# Nanobody mutations against an Actinomyces excisionase-family DNA binding domain-containing protein

Target sequence: MSKSKTGPGAYSVAVSVKTFARSVELSENTVYNLIASGDIAAIRLGRAVRIPISEYARLGFATPTFGEADAR

Starting nanobody, numbered sequentially along the chain: QVQLQESGGGLVQAGGSLRLSCAASGRTFSLNIMGWFRQAPGKEREFVTAISWSSGSTNYADSVKGRFTISRDNAKNTAYLQMNSLKPEDTAVYYCAGSRDRLLRLIKLYDYWGQGTQVTVSS

This is the structural model for those sequences.
């Protein structure tokens, strides 16, 4: 069993659409449209749609220095 | 708005080098990213490289890593693409592009485009 690091949505292999959208300064609607078109990968965790953290690197995003300020 | 103008394209022999420039004008403080895309005949436009305007972070397509280098001169609002070890498959129209977003590789998020400059690499 892999080690737990932080809260479920903050550290695992994926972030919420809301968190991703704010990190990259896009609307949630734009992110959902990019998921629907296949430009952003997404996974289902129960009823939630999540974006793998690896998508930040694949899409060429440099993580903001204060991204964890919005972990809640 | 932002206007982008490429320069520096041309004909070069395989193994040669070429340097492209992209000058931005207008409301350039709204740009977060400048990048280069290319389109070969009969193919879709593809990502080549991009640079973050604020942080200087870069991203390169695998096919150009180690051969191409993107840089910027913020004082001149200009991005440069140094292309070394050119191959015939690098032949394409090269487009400078700009984005207000933070995802360097996604073509759909680039709002500003130059008219393109032809790069032809002969064997």
């Amino acid at each position: 069993m892999s080690k737990s690091k932080t809260g479920p949505g903050a550290y695992s292999v994926a972030v919420s659409v809301k968190t991703f959208a704010r990190s990259v300064e896009l609307s949630e609607n734009t992110v959902y449209n990019l998921i629907a078109s296949g430009d952003i990968a997404a996974i289902r965790l129960g009823r939630a749609v999540r974006i793998p953290i690896s998508e930040y690197a694949r899409l060429g995003f440099a993580t903001p220095t204060f991204g964890e300020a919005d972990a809640r | 708005q932002v206007q982008l103008q490429e320069s520096g394209g041309g004909l070069v022999q395989a193994g040669g080098s070429l340097r492209l420039s992209c000058a931005a004008s207008g409301r350039t403080f709204s740009l977060n990213i400048m990048g280069w895309f290319r389109q070969a005949p009969g193919k879709e436009r593809e990502f080549v490289t991009a640079i973050s305007w604020s942080s200087g972070s870069t991203n390169y397509a695998d096919s150009v890593k180690g051969r191409f280098t993107i840089s910027r001169d913020n004082a001149k609002n200009t991005a440069y693409l140094q292309m070394n070890s050119l191959k015939p498959e690098d032949t394409a129209v090269y487009y400078c592009a700009g984005s207000r977003d933070r995802l360097l590789r996604l073509i759909k998020l680039y709002d500003y485009w130059g008219q393109g400059t032809q790069v032809t690499v002969s064997s």

All structures and effects on binding were computed rather than measured.

## L104R

L104R gave a predicted loss relative to the starting design. In CDR3, L104 had packed against target G60 and formed backbone hydrogen bonds with L59 and G60. The mutant could not be placed reliably on the target. Arginine can offer the same backbone bonds, so the contacts did not explain the loss.

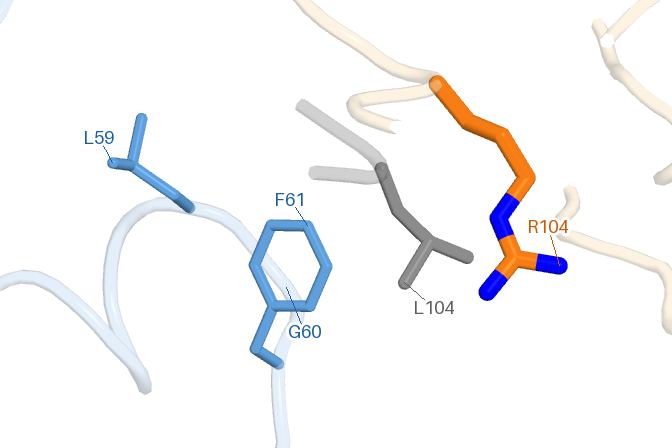
L104R near target L59, G60 and F61, with the old side chain gray, the new one orange and target residues blue. Throughout, dashed lines are the polar contacts of just the one model drawn; the discussion ignores those that don't recur across predictions.

## L103S

The L103S mutant ranked lower than the starting design. L103 in CDR3 had rested on a hydrophobic patch formed by target V24, L59 and F61. Serine is small and polar and probably could not cover this patch, although the mutant's binding mode was uncertain.

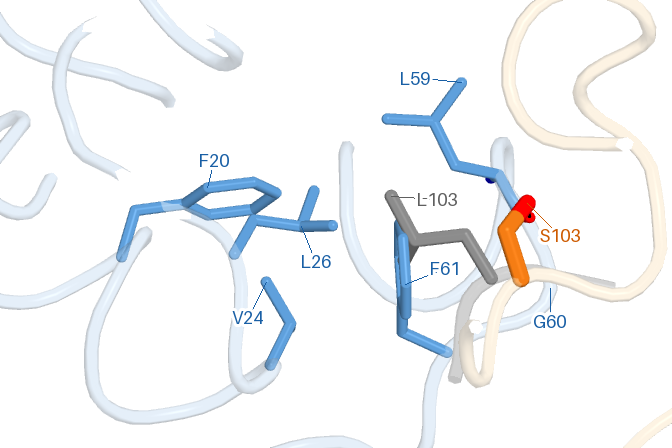
L103S among target F20, V24, L26, L59, G60 and F61.

## N59K

A predicted loss followed N59K in CDR2. The nanobody's N59 had only grazed target A57 and G60, and no dependable complex emerged with the longer, charged lysine. Such marginal contacts offered little explanation, and the starting design remained the incumbent.

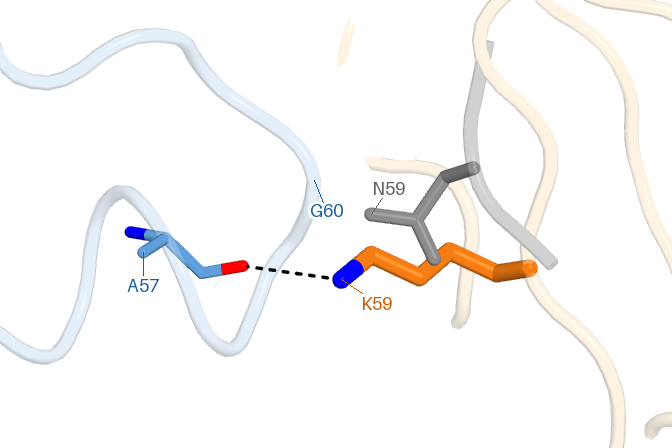
N59K beside target A57 and G60.

## K108R and L109G

Together, K108R and L109G ranked lower than the incumbent. K108 in CDR3 had hydrogen-bonded to target S37 and formed a salt bridge with D39, while L109 lay at the fringe of target L26 and L34. The mutant's placement was unresolved. Arginine preserved the charge, but its different shape or the flexibility of glycine may have unsettled the loop.

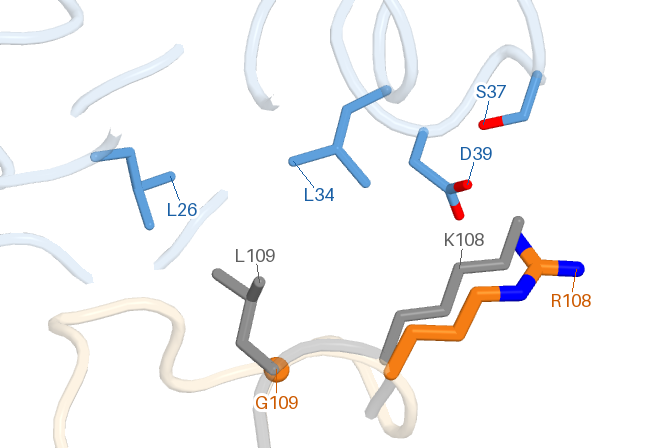
K108R and L109G overlaid on the earlier pose, near target L26, L34, S37 and D39.

## D101H

D101H produced a large predicted gain and became the incumbent. Both aspartate and histidine at this CDR3 position packed against target L26, so no new contact accounted for the difference. Plausibly, a largely neutral ring suited the leucine better than a carboxylate did, and it also removed a negative charge near target E25.

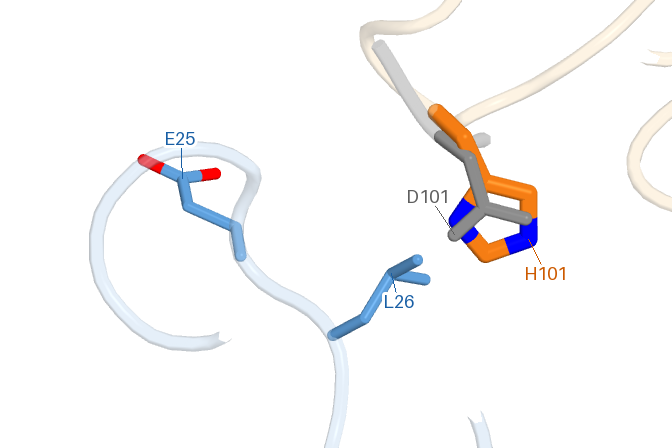
D101H beside target E25 and L26.

## N32R, R100E, L104R and I107R

The mutant combining N32R, R100E, L104R and I107R ranked higher than the D101H design and replaced it. In CDR1, R32 formed a salt bridge with target E25, where asparagine had made no lasting contact. R104 kept the backbone pairing with target L59 and G60 and added hydrogen bonds to the backbone of G60 and F61. Positions 100 and 107 had no persistent target contact before or after.

Elsewhere, L103 gained packing on target F20, while R105, K108 and L109 lost contacts with target R58, L34 and L26, respectively. The new polar interactions may have outweighed these losses, but no mutation could be credited individually, and L104R alone had ranked lower in the starting design.

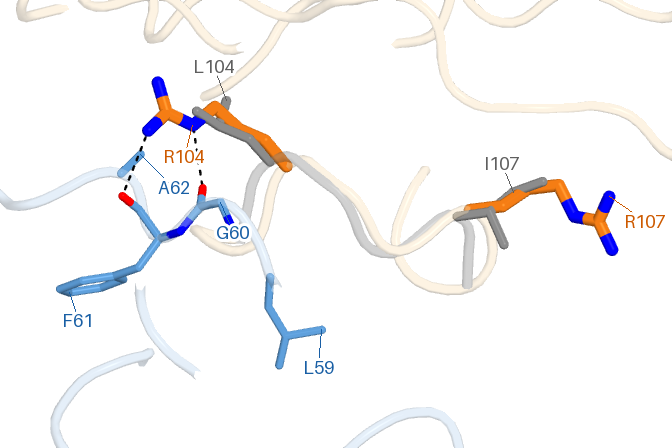
L104R and I107R, with target L59, G60, F61 and A62.

## R32Y and K108Q

Combining R32Y with K108Q caused a large predicted loss. The incumbent's R32 and K108 had formed salt bridges with target E25 and D39, respectively, and both replacements were neutral. No convincing bound arrangement was found, possibly because two charge pairs were removed at once.

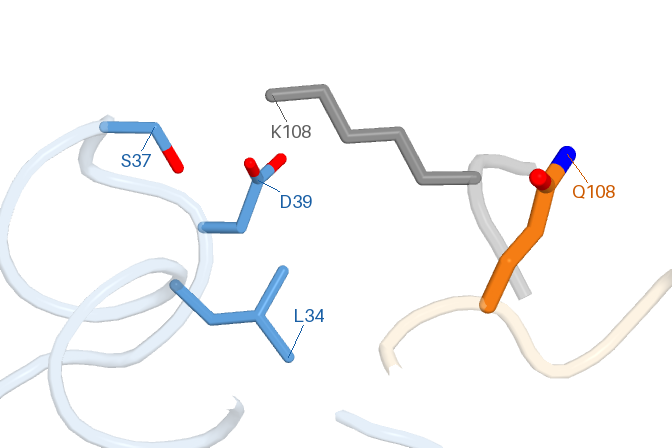
K108Q overlaid on the earlier pose, near target L34, S37 and D39.

## S55H, R102F, R104T and L109Y

With S55H, R102F, R104T and L109Y, the mutant ranked far lower than the incumbent. R102 in CDR3 had formed a salt bridge with target E25, packed on F61 and P64, and hydrogen-bonded to the backbone of A62. Phenylalanine could not supply the charge, threonine shortened the reach of position 104, and the peripheral S55 and L109 gave way to rings. Any of these might have contributed, as the complex could not be modelled with confidence.

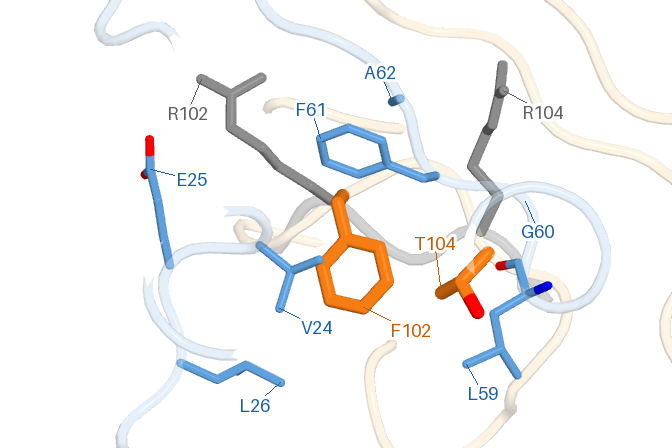
R102F and R104T overlaid on the earlier pose, near target V24, E25, L26 and L59 to A62.

## S54T, S55W, R102K and R104G

A large predicted loss also resulted from S54T, S55W, R102K and R104G. The two CDR2 serines had only brushed target T65, with S54 also near E68. Lysine retained the charge at 102 but lacked arginine's multiple hydrogen-bonding groups, while glycine at 104 may have loosened the segment paired with target L59 and G60. The mutant's orientation was uncertain, leaving these explanations tentative.

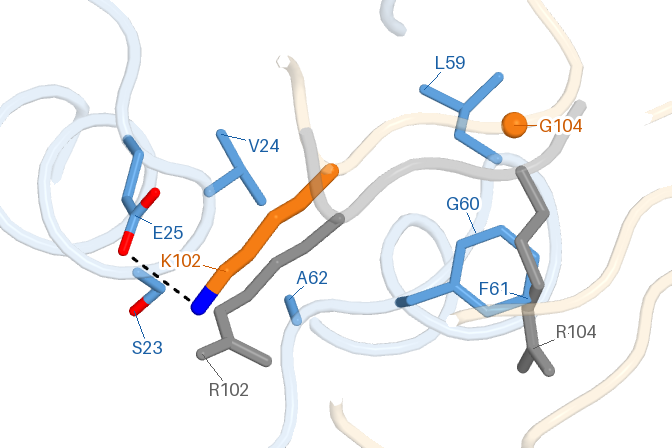
R102K and R104G near target S23 to E25 and L59 to A62.

## S54A, R104Y, R105Q and K108N

The S54A, R104Y, R105Q and K108N mutant ranked far lower. Y104 and Q105 preserved the backbone pairing, but tyrosine traded arginine's extra hydrogen bonds for packing on target F61. N108 hydrogen-bonded to target D39 without the salt bridge or the bond to S37, and A54 remained peripheral. New packing of I33 on target A62 and L106 on target I40 evidently did not compensate. Removing three positive charges at a site containing two acidic residues may have been costly.

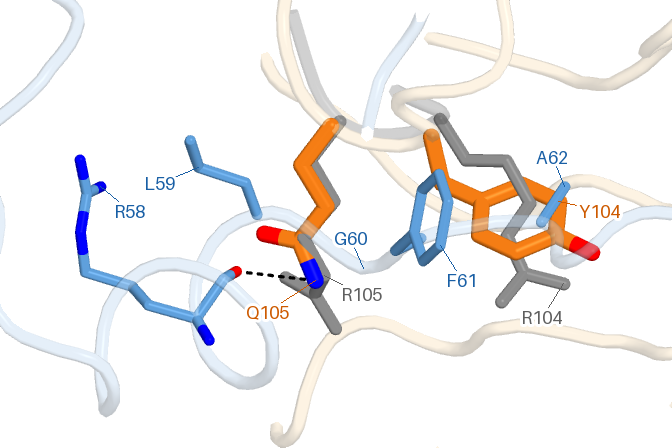
R104Y and R105Q along target R58 to A62.

## S54Q, S55A, R104I and R105K

S54Q, S55A, R104I and R105K together brought a large predicted loss. I104 and K105 still paired with the target backbone, the mutated CDR2 residues remained marginal, and I33 gained packing on target A62. However, R104's extra hydrogen bonds disappeared, as did the bond from K108 to target S37. These modest differences did not clearly explain so large a drop.

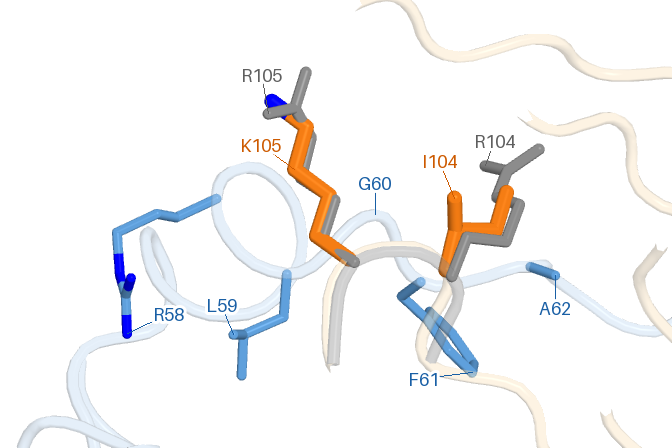
R104I and R105K along target R58 to A62.

## S52E

On its own, S52E ranked lower than the incumbent. Glutamate at this CDR2 position packed against target A62, which serine had scarcely reached. The closer contact may have come at the cost of placing a charge against a nonpolar residue.

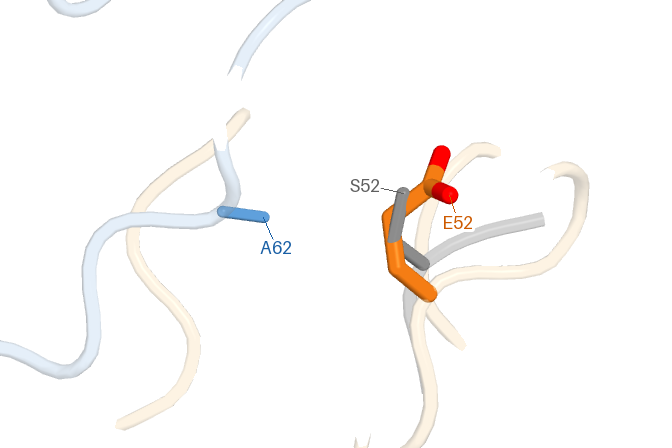
S52E beside target A62.

## R102E and L109D

The pair R102E and L109D led to a large predicted loss. The first reversed the charge facing target E25, and the second put a carboxylate near the hydrophobic target residues L26 and L34. Repulsion and poor solvation were plausible causes, but the mutant had no well-defined position on the target.

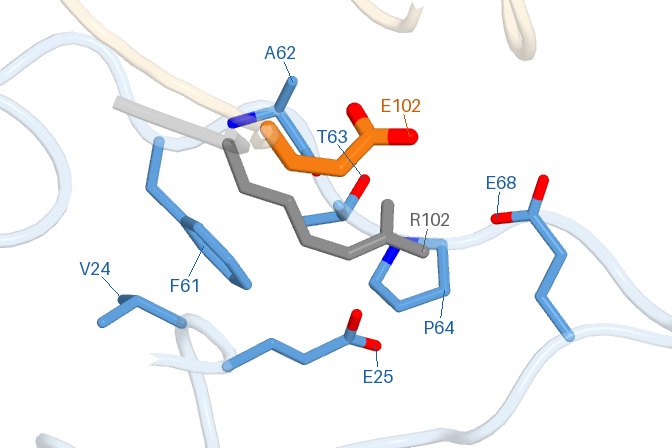
R102E overlaid on the earlier pose, near target V24, E25, F61 to P64 and E68.

## R32L, E100R, R104F and K108R

The mutant carrying R32L, E100R, R104F and K108R ranked lower. L32 lost the salt bridge with target E25, and position 100 still made no stable contact. F104 kept the backbone pairing without arginine's extra bonds, while R108 retained the salt bridge with target D39 but not the bond to S37. I33 gained packing on target A62, but R102 lost a hydrogen bond to that residue and L103 left target F20. The cost could not be assigned to one mutation.

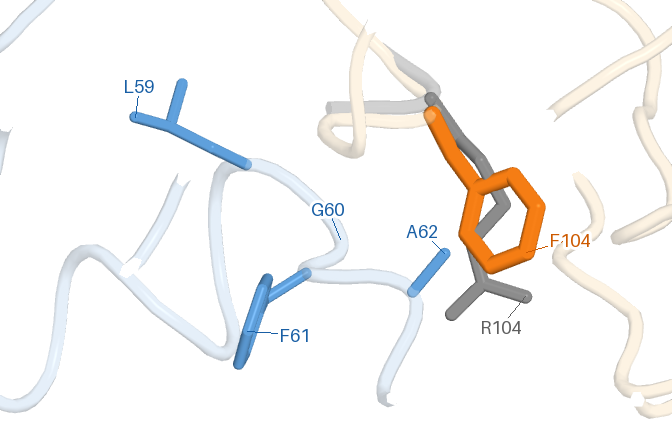
R104F near target L59, G60, F61 and A62.

## S52T and L109T

S52T with L109T yielded a predicted gain, and this mutant became the incumbent. T52 packed on target A62 and T109 on target L26, firming up two marginal contacts. Unlike glutamate at 52 or aspartate at 109, threonine offered a methyl group without a charge, which may have suited these nonpolar partners.

In addition, I33 packed on target A62, H101 hydrogen-bonded to the backbone of target E25, and R102 formed a backbone bond with target V24. L103 lost its contact with target F61, and K108 its bond to S37. The two mutations' contributions were not separated.

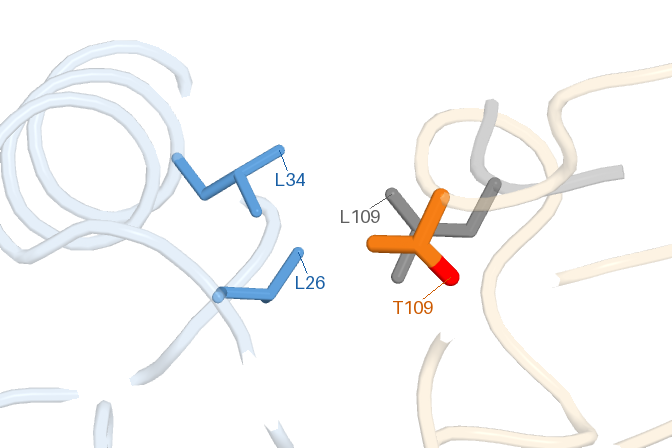
L109T beside target L26 and L34.

## R104F

R104F left predicted binding essentially unchanged, and the incumbent was retained. Phenylalanine kept the backbone bonds with target L59 and G60 and the packing on G60 and A62. Arginine's additional hydrogen bonds were lost, along with packing by T52 on target A62 and R105 on target G60. This suggested that the extra bonds were dispensable in this background, and that their loss need not explain the earlier combined mutants.

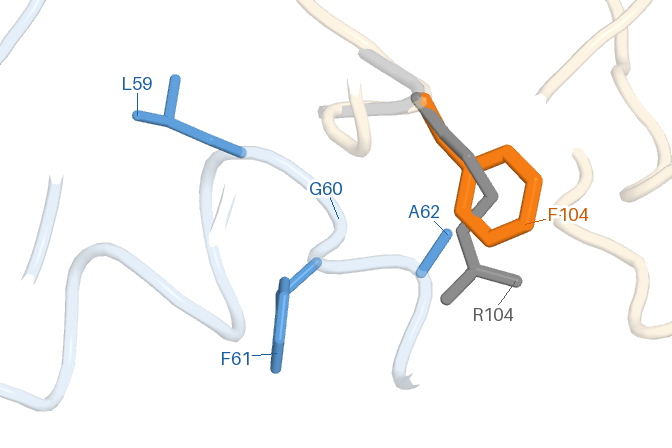
R104F against target L59, G60, F61 and A62.

## S54W, H101L, L103V and L106Y

The combination of S54W, H101L, L103V and L106Y ranked far lower than the incumbent. Leucine could not reproduce a side-chain hydrogen bond from H101 to the target E25 backbone, and valine offered less reach toward target F20, V24 and L59. Tyrosine added bulk where L106 had fitted against target L34, D39 and L59, as did tryptophan at the CDR2 edge. No trustworthy complex was obtained to distinguish these possible causes.

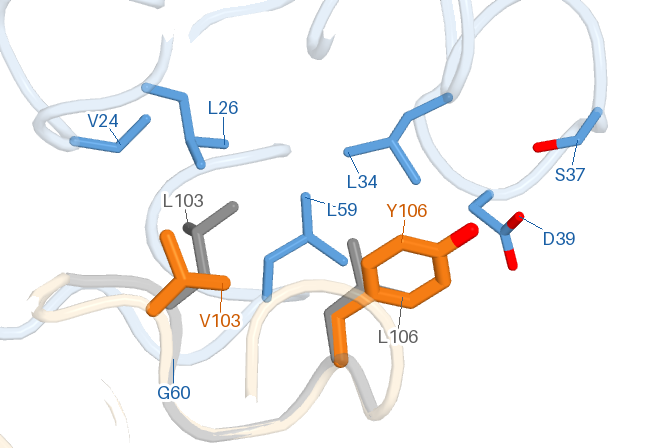
L103V and L106Y overlaid on the earlier pose, near target V24, L26, L34, S37, D39, L59 and G60.

## Final design and target preferences

The best design carried N32R, S52T, R100E, D101H, L104R, I107R and L109T. It ranked far higher than the starting nanobody, and its interface was modelled with confidence.

Final sequence: QVQLQESGGGLVQAGGSLRLSCAASGRTFSLRIMGWFRQAPGKEREFVTAITWSSGSTNYADSVKGRFTISRDNAKNTAYLQMNSLKPEDTAVYYCAGSEHRLRRLRKTYDYWGQGTQVTVSS

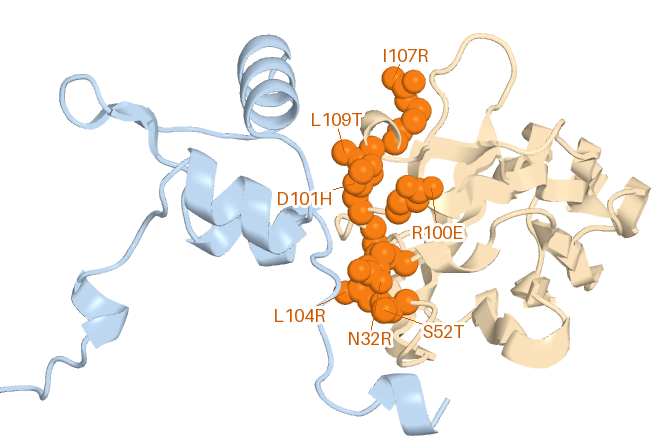
The final complex, with the target pale blue, the nanobody pale orange and side chains that differ from the start as orange spheres.

The predictions favored an interface carried by CDR3. Leucines at 103 and 106 covered the target's hydrophobic surface at F20, V24, L34 and L59, while residues 104 and 105 paired with the backbone of target L59 and G60. The side chain at 104 depended on context, with arginine and phenylalanine comparable in the final background.

Around this core, the favored design placed positive charges opposite acidic ones: R32 and R102 against target E25, and K108 against target D39. Histidine at 101, beside target L26, gave the only predicted gain traced to one mutation. The small, uncharged threonines at 52 and 109 were favored as a pair.

The predictions argued against serine at 103 and acidic residues at 52 or 101. Mutants that replaced R32, R102 or K108, or put large rings at 54 or 55, also ranked lower, although each carried other mutations.